Nanobody substitutions against a molybdopterin synthase sulfur carrier subunit

The target was the molybdopterin synthase sulfur carrier subunit from a Thermanaeromonas species.

Target sequence: MEVKVSTILDLAQFLGTSELTVSVPAKATVMNVLEAVRELTGRDVREKIIAPETGDLKSFIRVFVEGRDVRFLQGLATPVNPGDTVLILPPAAGG

Starting nanobody, numbered sequentially along the chain: QVQLQESGGGLVQAGGSLRLSCAASERVVSTNDMGWFRQAPGREREFLAQILGDTGATYYAESVKDRTTISRDNAKNTVYLEMNNLNADDTGIYFCAALDLSPSSPPPYKIYWGQGTQVTVSS

Predicted starting complex, target first:
């Protein structure tokens, strides 16, 4: 199934695009979407957004699935559906 | 300990508007992500809106985004929800929430909930 990934600022620069579409297995989660982004682009966005010591999102990183913040859901284990948009927001940079 | 107090609920006519307030006991509105949720009888708690603590940017559930506004007044440590064009499906208990942004908060992240305020939409 296909899932859209959208981002901005330094994450868009890191990926070389602000928007892309990835293929994931049925019953995929946000983590599977992030894995698919690396497979497609060769750029591992997890390095920028996941704290290696916990395996969870870094502070002030927001990930939304269809406009719902995964921090109110199941975090990186939040399921995605065909055609969903996953929005990844870095912290407000540049003050 | 953060405490959140909702107000502004009550009986409203269909087609009318609700305007809710959520006062926080500590300075969290400018530093923490704040959200509004609701729970209709017999249903799960539903996300409505979120305002980001660091930027003030707003995000809404798709089902309500065209008639809903979340806002804040940092000086009053208060977050607001306005929803227009109400119908019977909007009846429920409305909750304010603050997301704990502490680096030590593991998933699922610590959420501070208000006590809720009842909104009843009459037909």
């Amino acid at each position: 199934m296909e899932v859209k990934v959208s981002t901005i600022l330094d994450l868009a620069q890191f990926l070389g695009t602000s928007e892309l579409t990835v293929s994931v297995p049925a019953k995929a989660t946000v983590m599977n979407v992030l894995e698919a982004v690396r497979e497609l682009t060769g750029r591992d966005v997890r390095e920028k957004i996941i704290a290696p010591e916990t395996g969870d999102l870094k502070s002030f990183i927001r990930v939304f699935v269809e406009g719902r913040d995964v921090r109110f859901l199941q975090g990186l284990a939040t399921p995605v559906n065909p055609g969903d948009t996953v929005l990844i927001l870095p912290p407000a940079a540049g003050g | 300990q953060v405490q959140l107090q909702e107000s502004g609920g009550g009986l409203v006519q269909a087609g009318g508007s609700l305007r809710l307030s959520c006062a926080a006991s500590e300075r969290v509105v400018s530093t923490n992500d704040m959200g509004w949720f609701r729970q209709a009888p017999g249903r799960e708690r539903e996300f409505l809106a979120q305002i980001l603590g660091d930027t003030g940017a707003t995000y809404y559930a798709e089902s309500v985004k065209d008639r809903t506004t979340i806002s804040r007044d940092n000086a009053k440590n208060t977050v607001y929800l306005e929803m227009n064009n109400l119908n019977a499906d909007d009846t429920g208990i409305y909750f304010c929430a603050a997301l704990d942004l502490s680096p030590s908060s593991p998933p699922p992240y610590k959420i501070y909930w208000g006590q809720g305020t009842q909104v009843t939409v009459s037909s």

All structures and substitution effects here were computed, not measured.

Step 1 was D54->S in CDR2, and it was predicted to reduce affinity. The binder's D54 had formed a salt bridge with target R62, which an uncharged serine cannot do. The variant could not be placed reliably on the target, which suggests that this charge pair helped anchor it. The starting design remained the template.

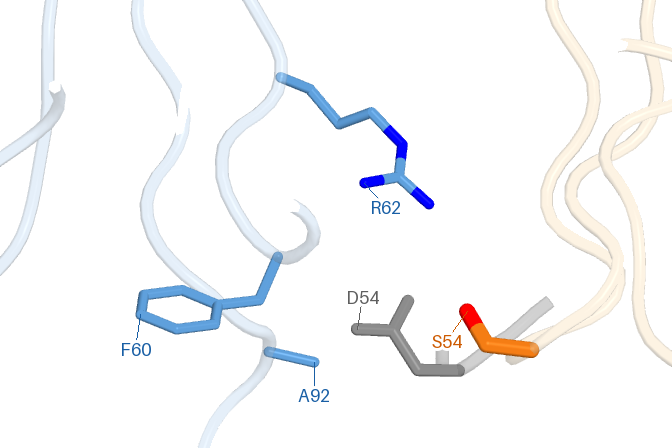
D54->S near target F60, R62 and A92, with the old side chain gray, the new one orange and target residues blue. Here and below, any dashes link polar atoms that lie close in one sampled model; the text goes by what most predictions agree on, which may be fewer bonds.

Step 2 combined T55->M, Y59->F, P106->K and P108->R, which the model said strengthened the interface. In CDR2, M55 lay against target A92 as the threonine had. F59 kept the tyrosine's contacts with target F64 and L89 and added L87, a greasy patch that plausibly suits a ring without a hydroxyl. In CDR3, K106 made no lasting contact and R108 only grazed target T54, L57 and S59. The four shared the credit and entered the template together.

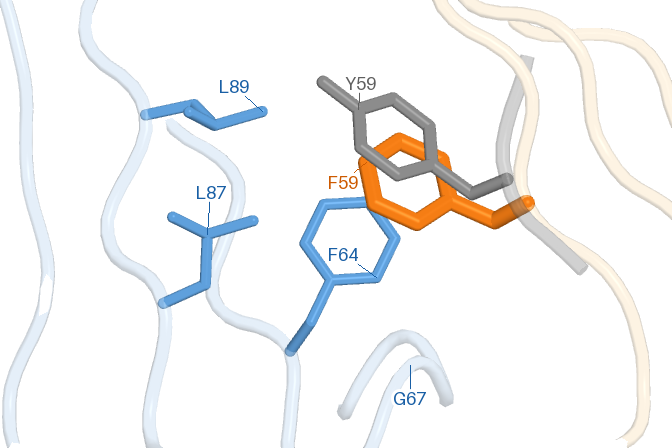
Y59->F with target F64, G67, L87 and L89.

Step 3, N32->Y with F59->Y, made for a worse predicted binder. N32 in CDR1 had no stable contact to lose, while F59 had rested on target F64, L87 and L89. The variant had no dependable pose, so contacts could not show which substitution was responsible. Both were dropped.

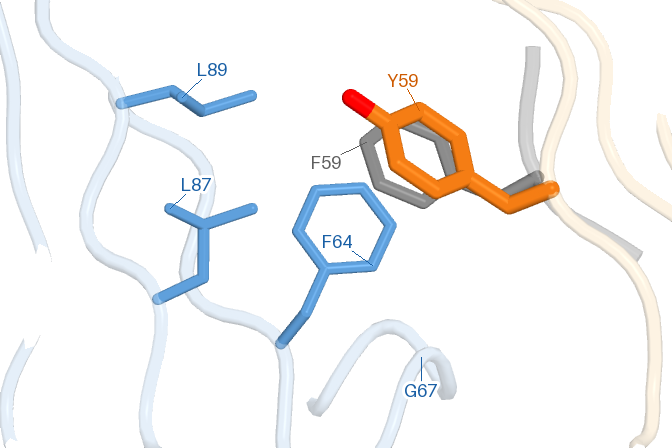
F59->Y with target F64, G67, L87 and L89.

Step 4 was L99->I in CDR3, and the prediction was affinity-enhancing. In the template, the leucine leaned on target R71, whereas isoleucine reached both R71 and F72. The two side chains are equally large and both hydrophobic, so the gain probably came from shape, with the earlier branch point fitting better against the target's short helix. I99 was carried forward.

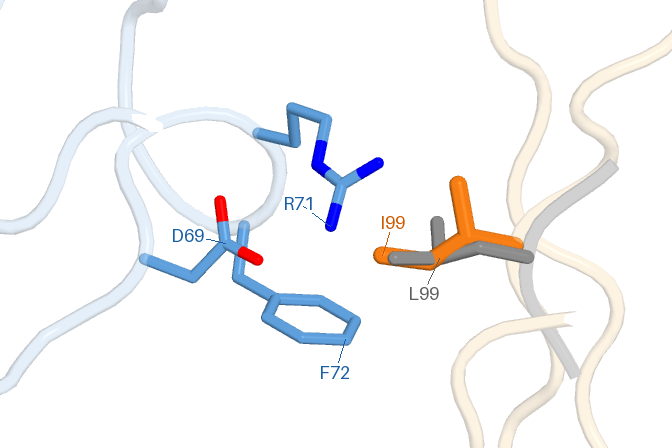
L99->I with target D69, R71 and F72.

Step 5 paired G53->Q with I111->Q and weakened the modelled interface. Q53 in CDR2 merely brushed target F60 and R62, little more than the glycine had done. Q111 in CDR3 stayed against target F72 and added a hydrogen bond to the backbone of target R71. That bond may not have repaid putting a polar amide beside an aromatic ring, or losing the flexible glycine may have hurt. The template stayed as it was.

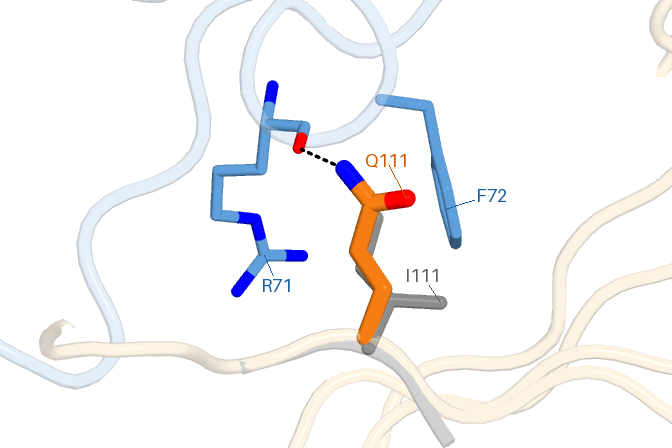
I111->Q with target R71 and F72.

Step 6, L52->F with F59->Y, gave a binder expected to be weaker. F52 in CDR2 extended the leucine's contact with target R62 to F64 and L89, while Y59 held on to target F64 but traded L87 for G67. Binder D54 lost a hydrogen bond to the backbone of target A92 and gained contact with F60, and binder Y109 picked up target D56 and L57. The two rings may have crowded the same patch and shifted the fit. Neither was kept.

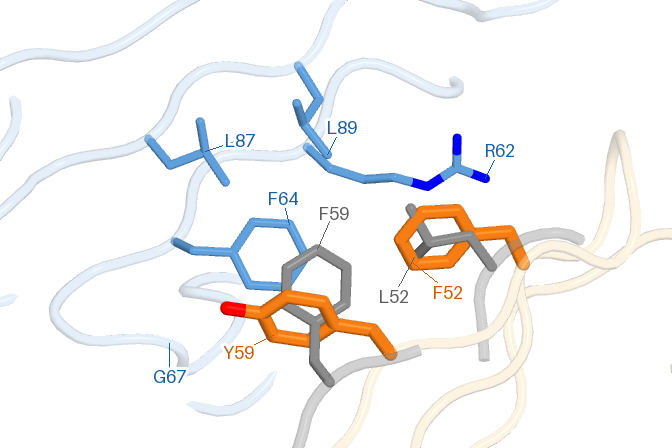
L52->F and F59->Y with target R62, F64, G67, L87 and L89.

Step 7, D33->W with L101->V, came out as strongly affinity-reducing in the prediction. D33 in CDR1 had formed salt bridges with target R62 and R71, despite sitting near the like-charged target D69. L101 in CDR3 had rested on target F60 and hydrogen-bonded through its backbone to target S59. No reliable pose emerged, and the pair was discarded. Putting a bulky, neutral ring between the arginines is the likelier cause, although the shorter valine may have contributed.

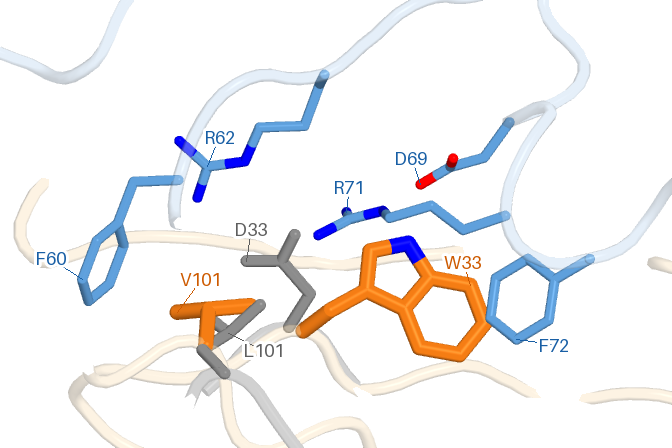
D33->W and L101->V laid onto the earlier design's pose, with target F60, R62, D69, R71 and F72.

Step 8 brought N32->F and P103->S, and the model said the interface grew stronger. Binder position 32 made no steady contact before or after. In CDR3, P103 had only skimmed target S59, whereas S103 hydrogen-bonded to it through the backbone. Proline has no backbone NH and restricts the loop, so replacing it could have allowed that bond, though F32 may have helped indirectly. Both joined the template.

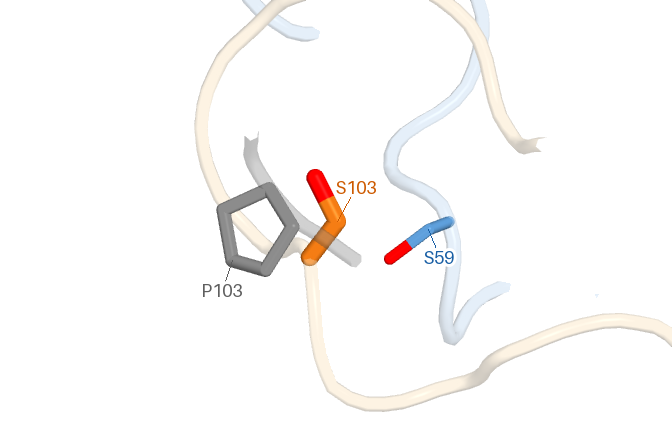
P103->S with target S59.

Step 9, A97->L with Y109->K, made for a poorer binder by prediction. L97 touched target F72 as the alanine had, but K109 gave up the tyrosine's contacts with target S59 and R71. In the framework, F47 gained contact with target F72 and W113 lost it. A lysine would be an unwelcome neighbor for the arginine, and the larger leucine may have nudged the packing around F72. The pair was set aside.

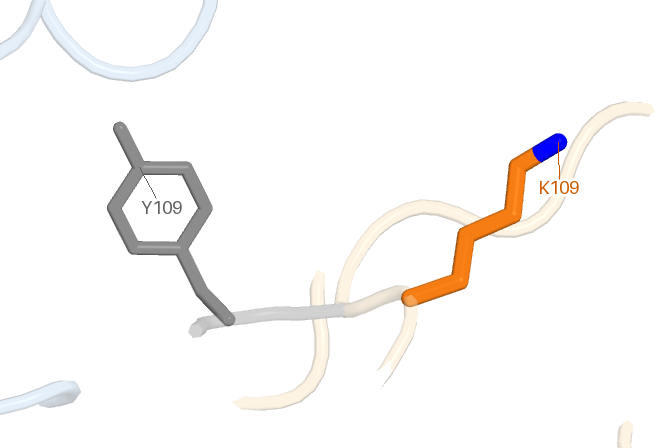
Y109->K, with the old binder laid onto the new pose and no target residue close enough to draw.

Step 10 combined L52->I, I99->L, S103->E and Y109->R, and the predicted loss of affinity was large. I52 kept target R62 but lost F64. L99 still met target R71 and F72, and E103 retained the backbone bond to target S59. R109 traded target S59 for L57 and put its positive charge next to target R71. Repulsion there would fit the lysine result, but I99->L also undid an earlier gain, so the blame could not be assigned. None was retained.

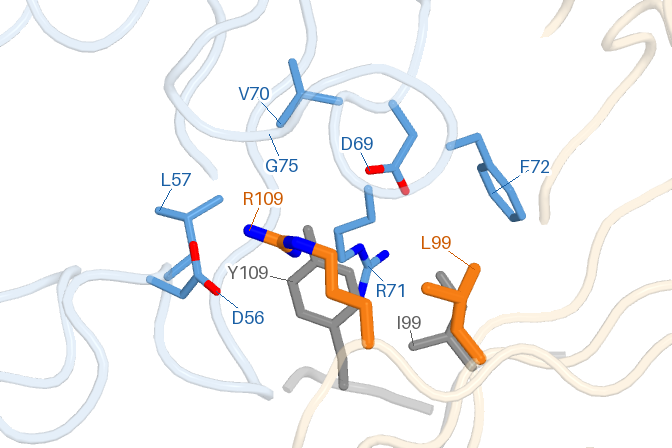
Y109->R and I99->L with target D56, L57, D69, V70, R71, F72 and G75.

Step 11, F59->Y with S104->G, greatly weakened the modelled interface. Binder Y59 touched the same target F64, L87 and L89 as the phenylalanine. G104 formed backbone hydrogen bonds with target S59, which the serine had only grazed, while binder S103 lost its own bond there. These contacts do not explain so large a drop, though a hydroxyl on a hydrophobic patch and a floppier CDR3 are both candidates. The template was unchanged.

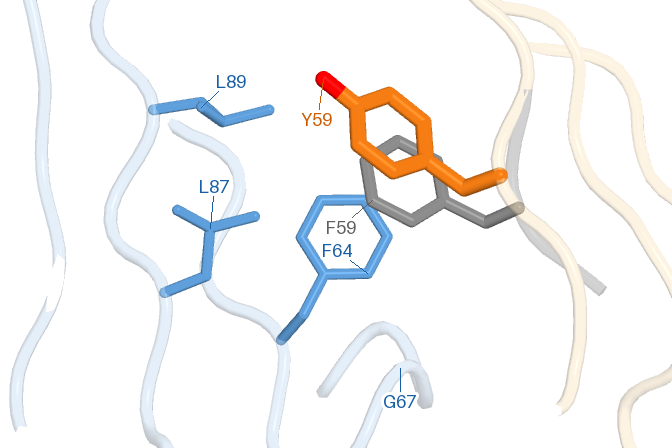
F59->Y with target F64, G67, L87 and L89.

Step 12, M55->T with S103->P, yielded a worse binder in the calculation. M55 had lain along target P91 and A92, but the shorter threonine scarcely reached A92, and binder D54 lost its hydrogen bond to that residue's backbone. P103 gave up the bond to target S59. Either loss could account for the result, and M55 and S103 stayed.

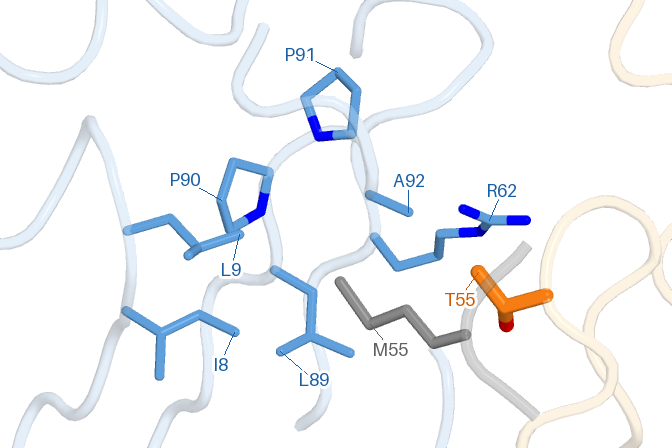
M55->T with target I8, L9, R62, L89, P90, P91 and A92.

Step 13, V28->N with P107->D, was predicted to enhance affinity. Position 28 in CDR1 had no lasting contact with either side chain. In CDR3, P107 had none in this template, and D107 only just met target T54. The contacts offer no real explanation, so the effect may have been on loop shape. Both were carried forward.

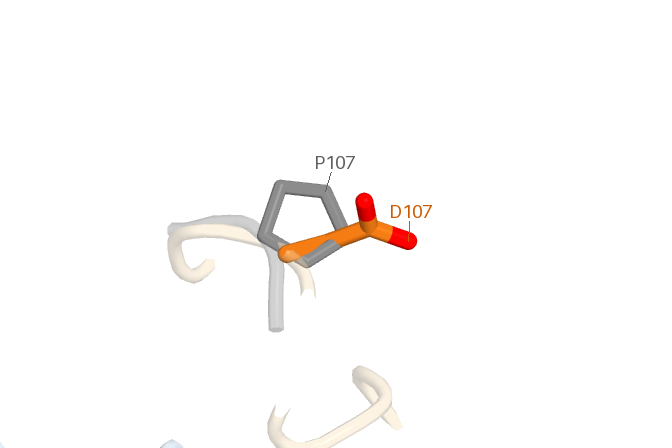
P107->D, with no target residue close enough to draw.

Step 14 was S104->P, which the model said left the interface essentially intact. Neither serine nor proline made steady contact from this CDR3 position, which probably explains why a rigid residue was tolerated. With no clear gain, the template kept S104.

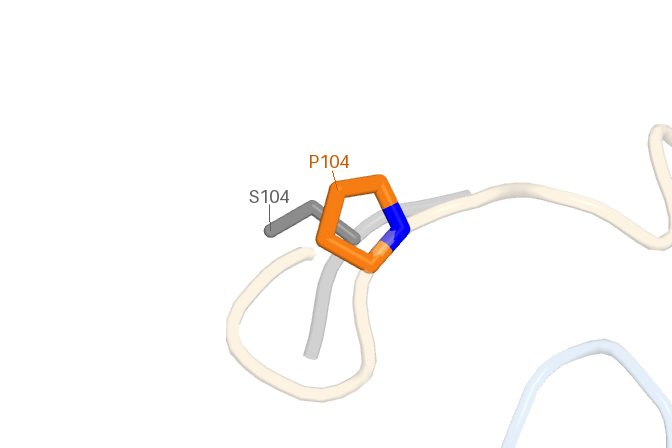
S104->P, with no target residue close enough to draw.

Step 15, F59->Y with S103->P, made for a much worse predicted binder. Binder Y59 held only target F64, losing L87 and L89. P103 settled against target F60 but forfeited the backbone bond to target S59. Both substitutions had appeared in earlier losing variants, although neither had been tested alone, and they were rejected again.

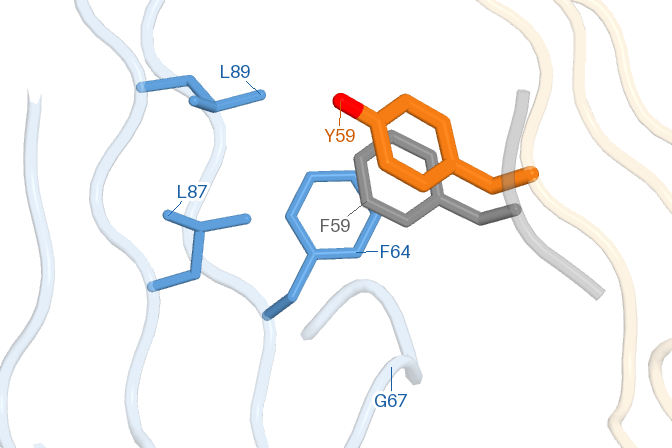
F59->Y with target F64, G67, L87 and L89.

Step 16, M55->Y with S103->Q, was computed to be affinity-enhancing. M55 had covered target L89, P91 and A92. Y55 kept those, added I8, L9 and P90, and hydrogen-bonded to the backbone of P90. Q103 preserved the backbone bond to target S59, and binder D100 gained one too, while binder L52 lost contact with target R62. A ring filling this nonpolar site with a partner for its hydroxyl is the most appealing explanation, but Q103 may have contributed. Both entered the template.

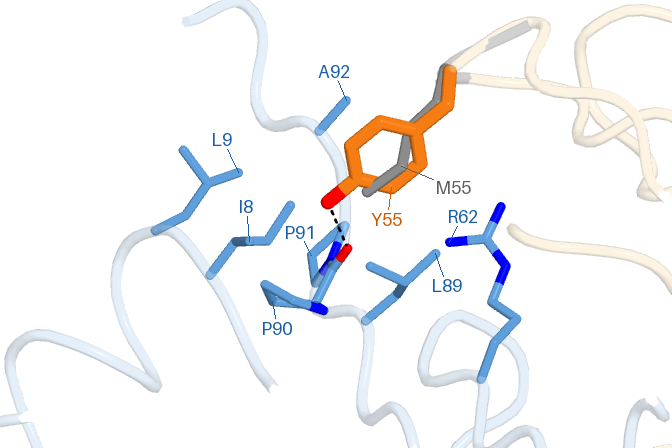
M55->Y with target I8, L9, R62, L89, P90, P91 and A92.

Step 17, Q50->Y with I99->M, sharply weakened the predicted interface. Q50 in CDR2 had hydrogen-bonded to target D69. Y50 did so too, added a bond to target R71, and touched target F64 and F72. M99 kept the isoleucine's contacts with target R71 and F72, while binder D100 lost its bond to target S59. The added contacts did not translate into a gain, perhaps because the larger ring crowded the center or methionine fitted less snugly. Both were discarded.

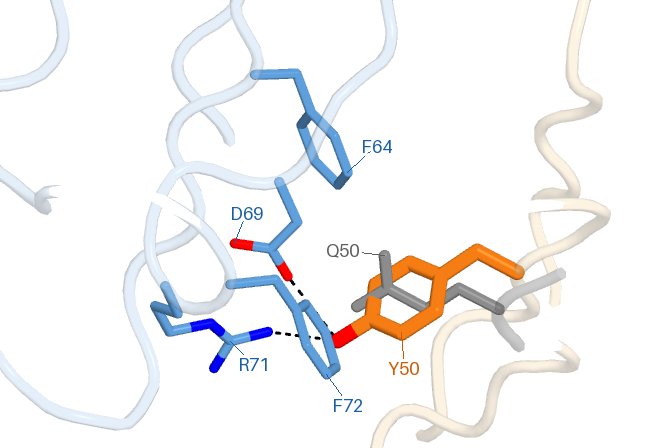
Q50->Y with target F64, D69, R71 and F72.

The best design was the template from step 16, with a confidently modelled interface predicted to be far better than the start. It carried V28->N, N32->F, T55->Y, Y59->F, L99->I, P103->Q, P106->K, P107->D and P108->R.

Final sequence: QVQLQESGGGLVQAGGSLRLSCAASERNVSTFDMGWFRQAPGREREFLAQILGDYGATFYAESVKDRTTISRDNAKNTVYLEMNNLNADDTGIYFCAAIDLSQSSKDRYKIYWGQGTQVTVSS

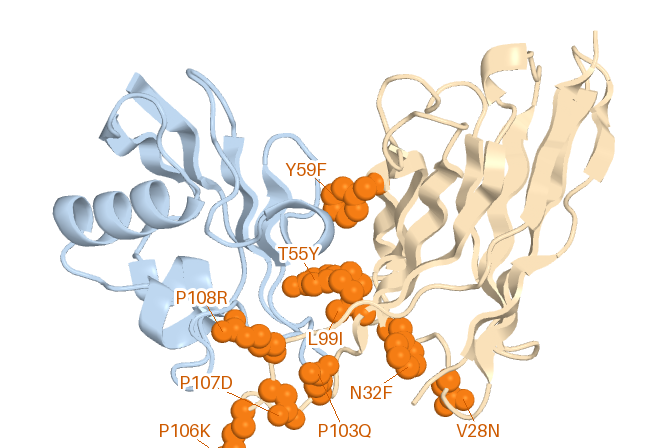
The whole final complex, with the target pale blue, the binder pale orange and side chains that differ from the start as orange spheres.

The predictions favor a binder that meets target R62 and R71 with acids, here D33 and D54, and offers target D69 a modest polar partner such as Q50. They favor nonpolar packing around target F72, supplied by binder F37, A97, I99, I111 and W113, with isoleucine preferred over leucine at 99. Binder position 55 appears to want a large ring reaching target I8, L9 and L89 through A92, and position 59 a phenylalanine against target F64. In CDR3, the favored arrangement has the backbones of D100, L101 and Q103 bonding to target S59, Y109 lying on target S59 and R71, and R108 pairing with target D56.

The predictions argue against removing either anchoring acid, placing a positive charge at binder position 109, or returning to proline at 103 or tyrosine at 59. Extra bulk at 50, 52 and 97 and a polar residue at 111 also appeared only in losing variants. Of these warnings, only the one about D54 rests on a substitution tested alone.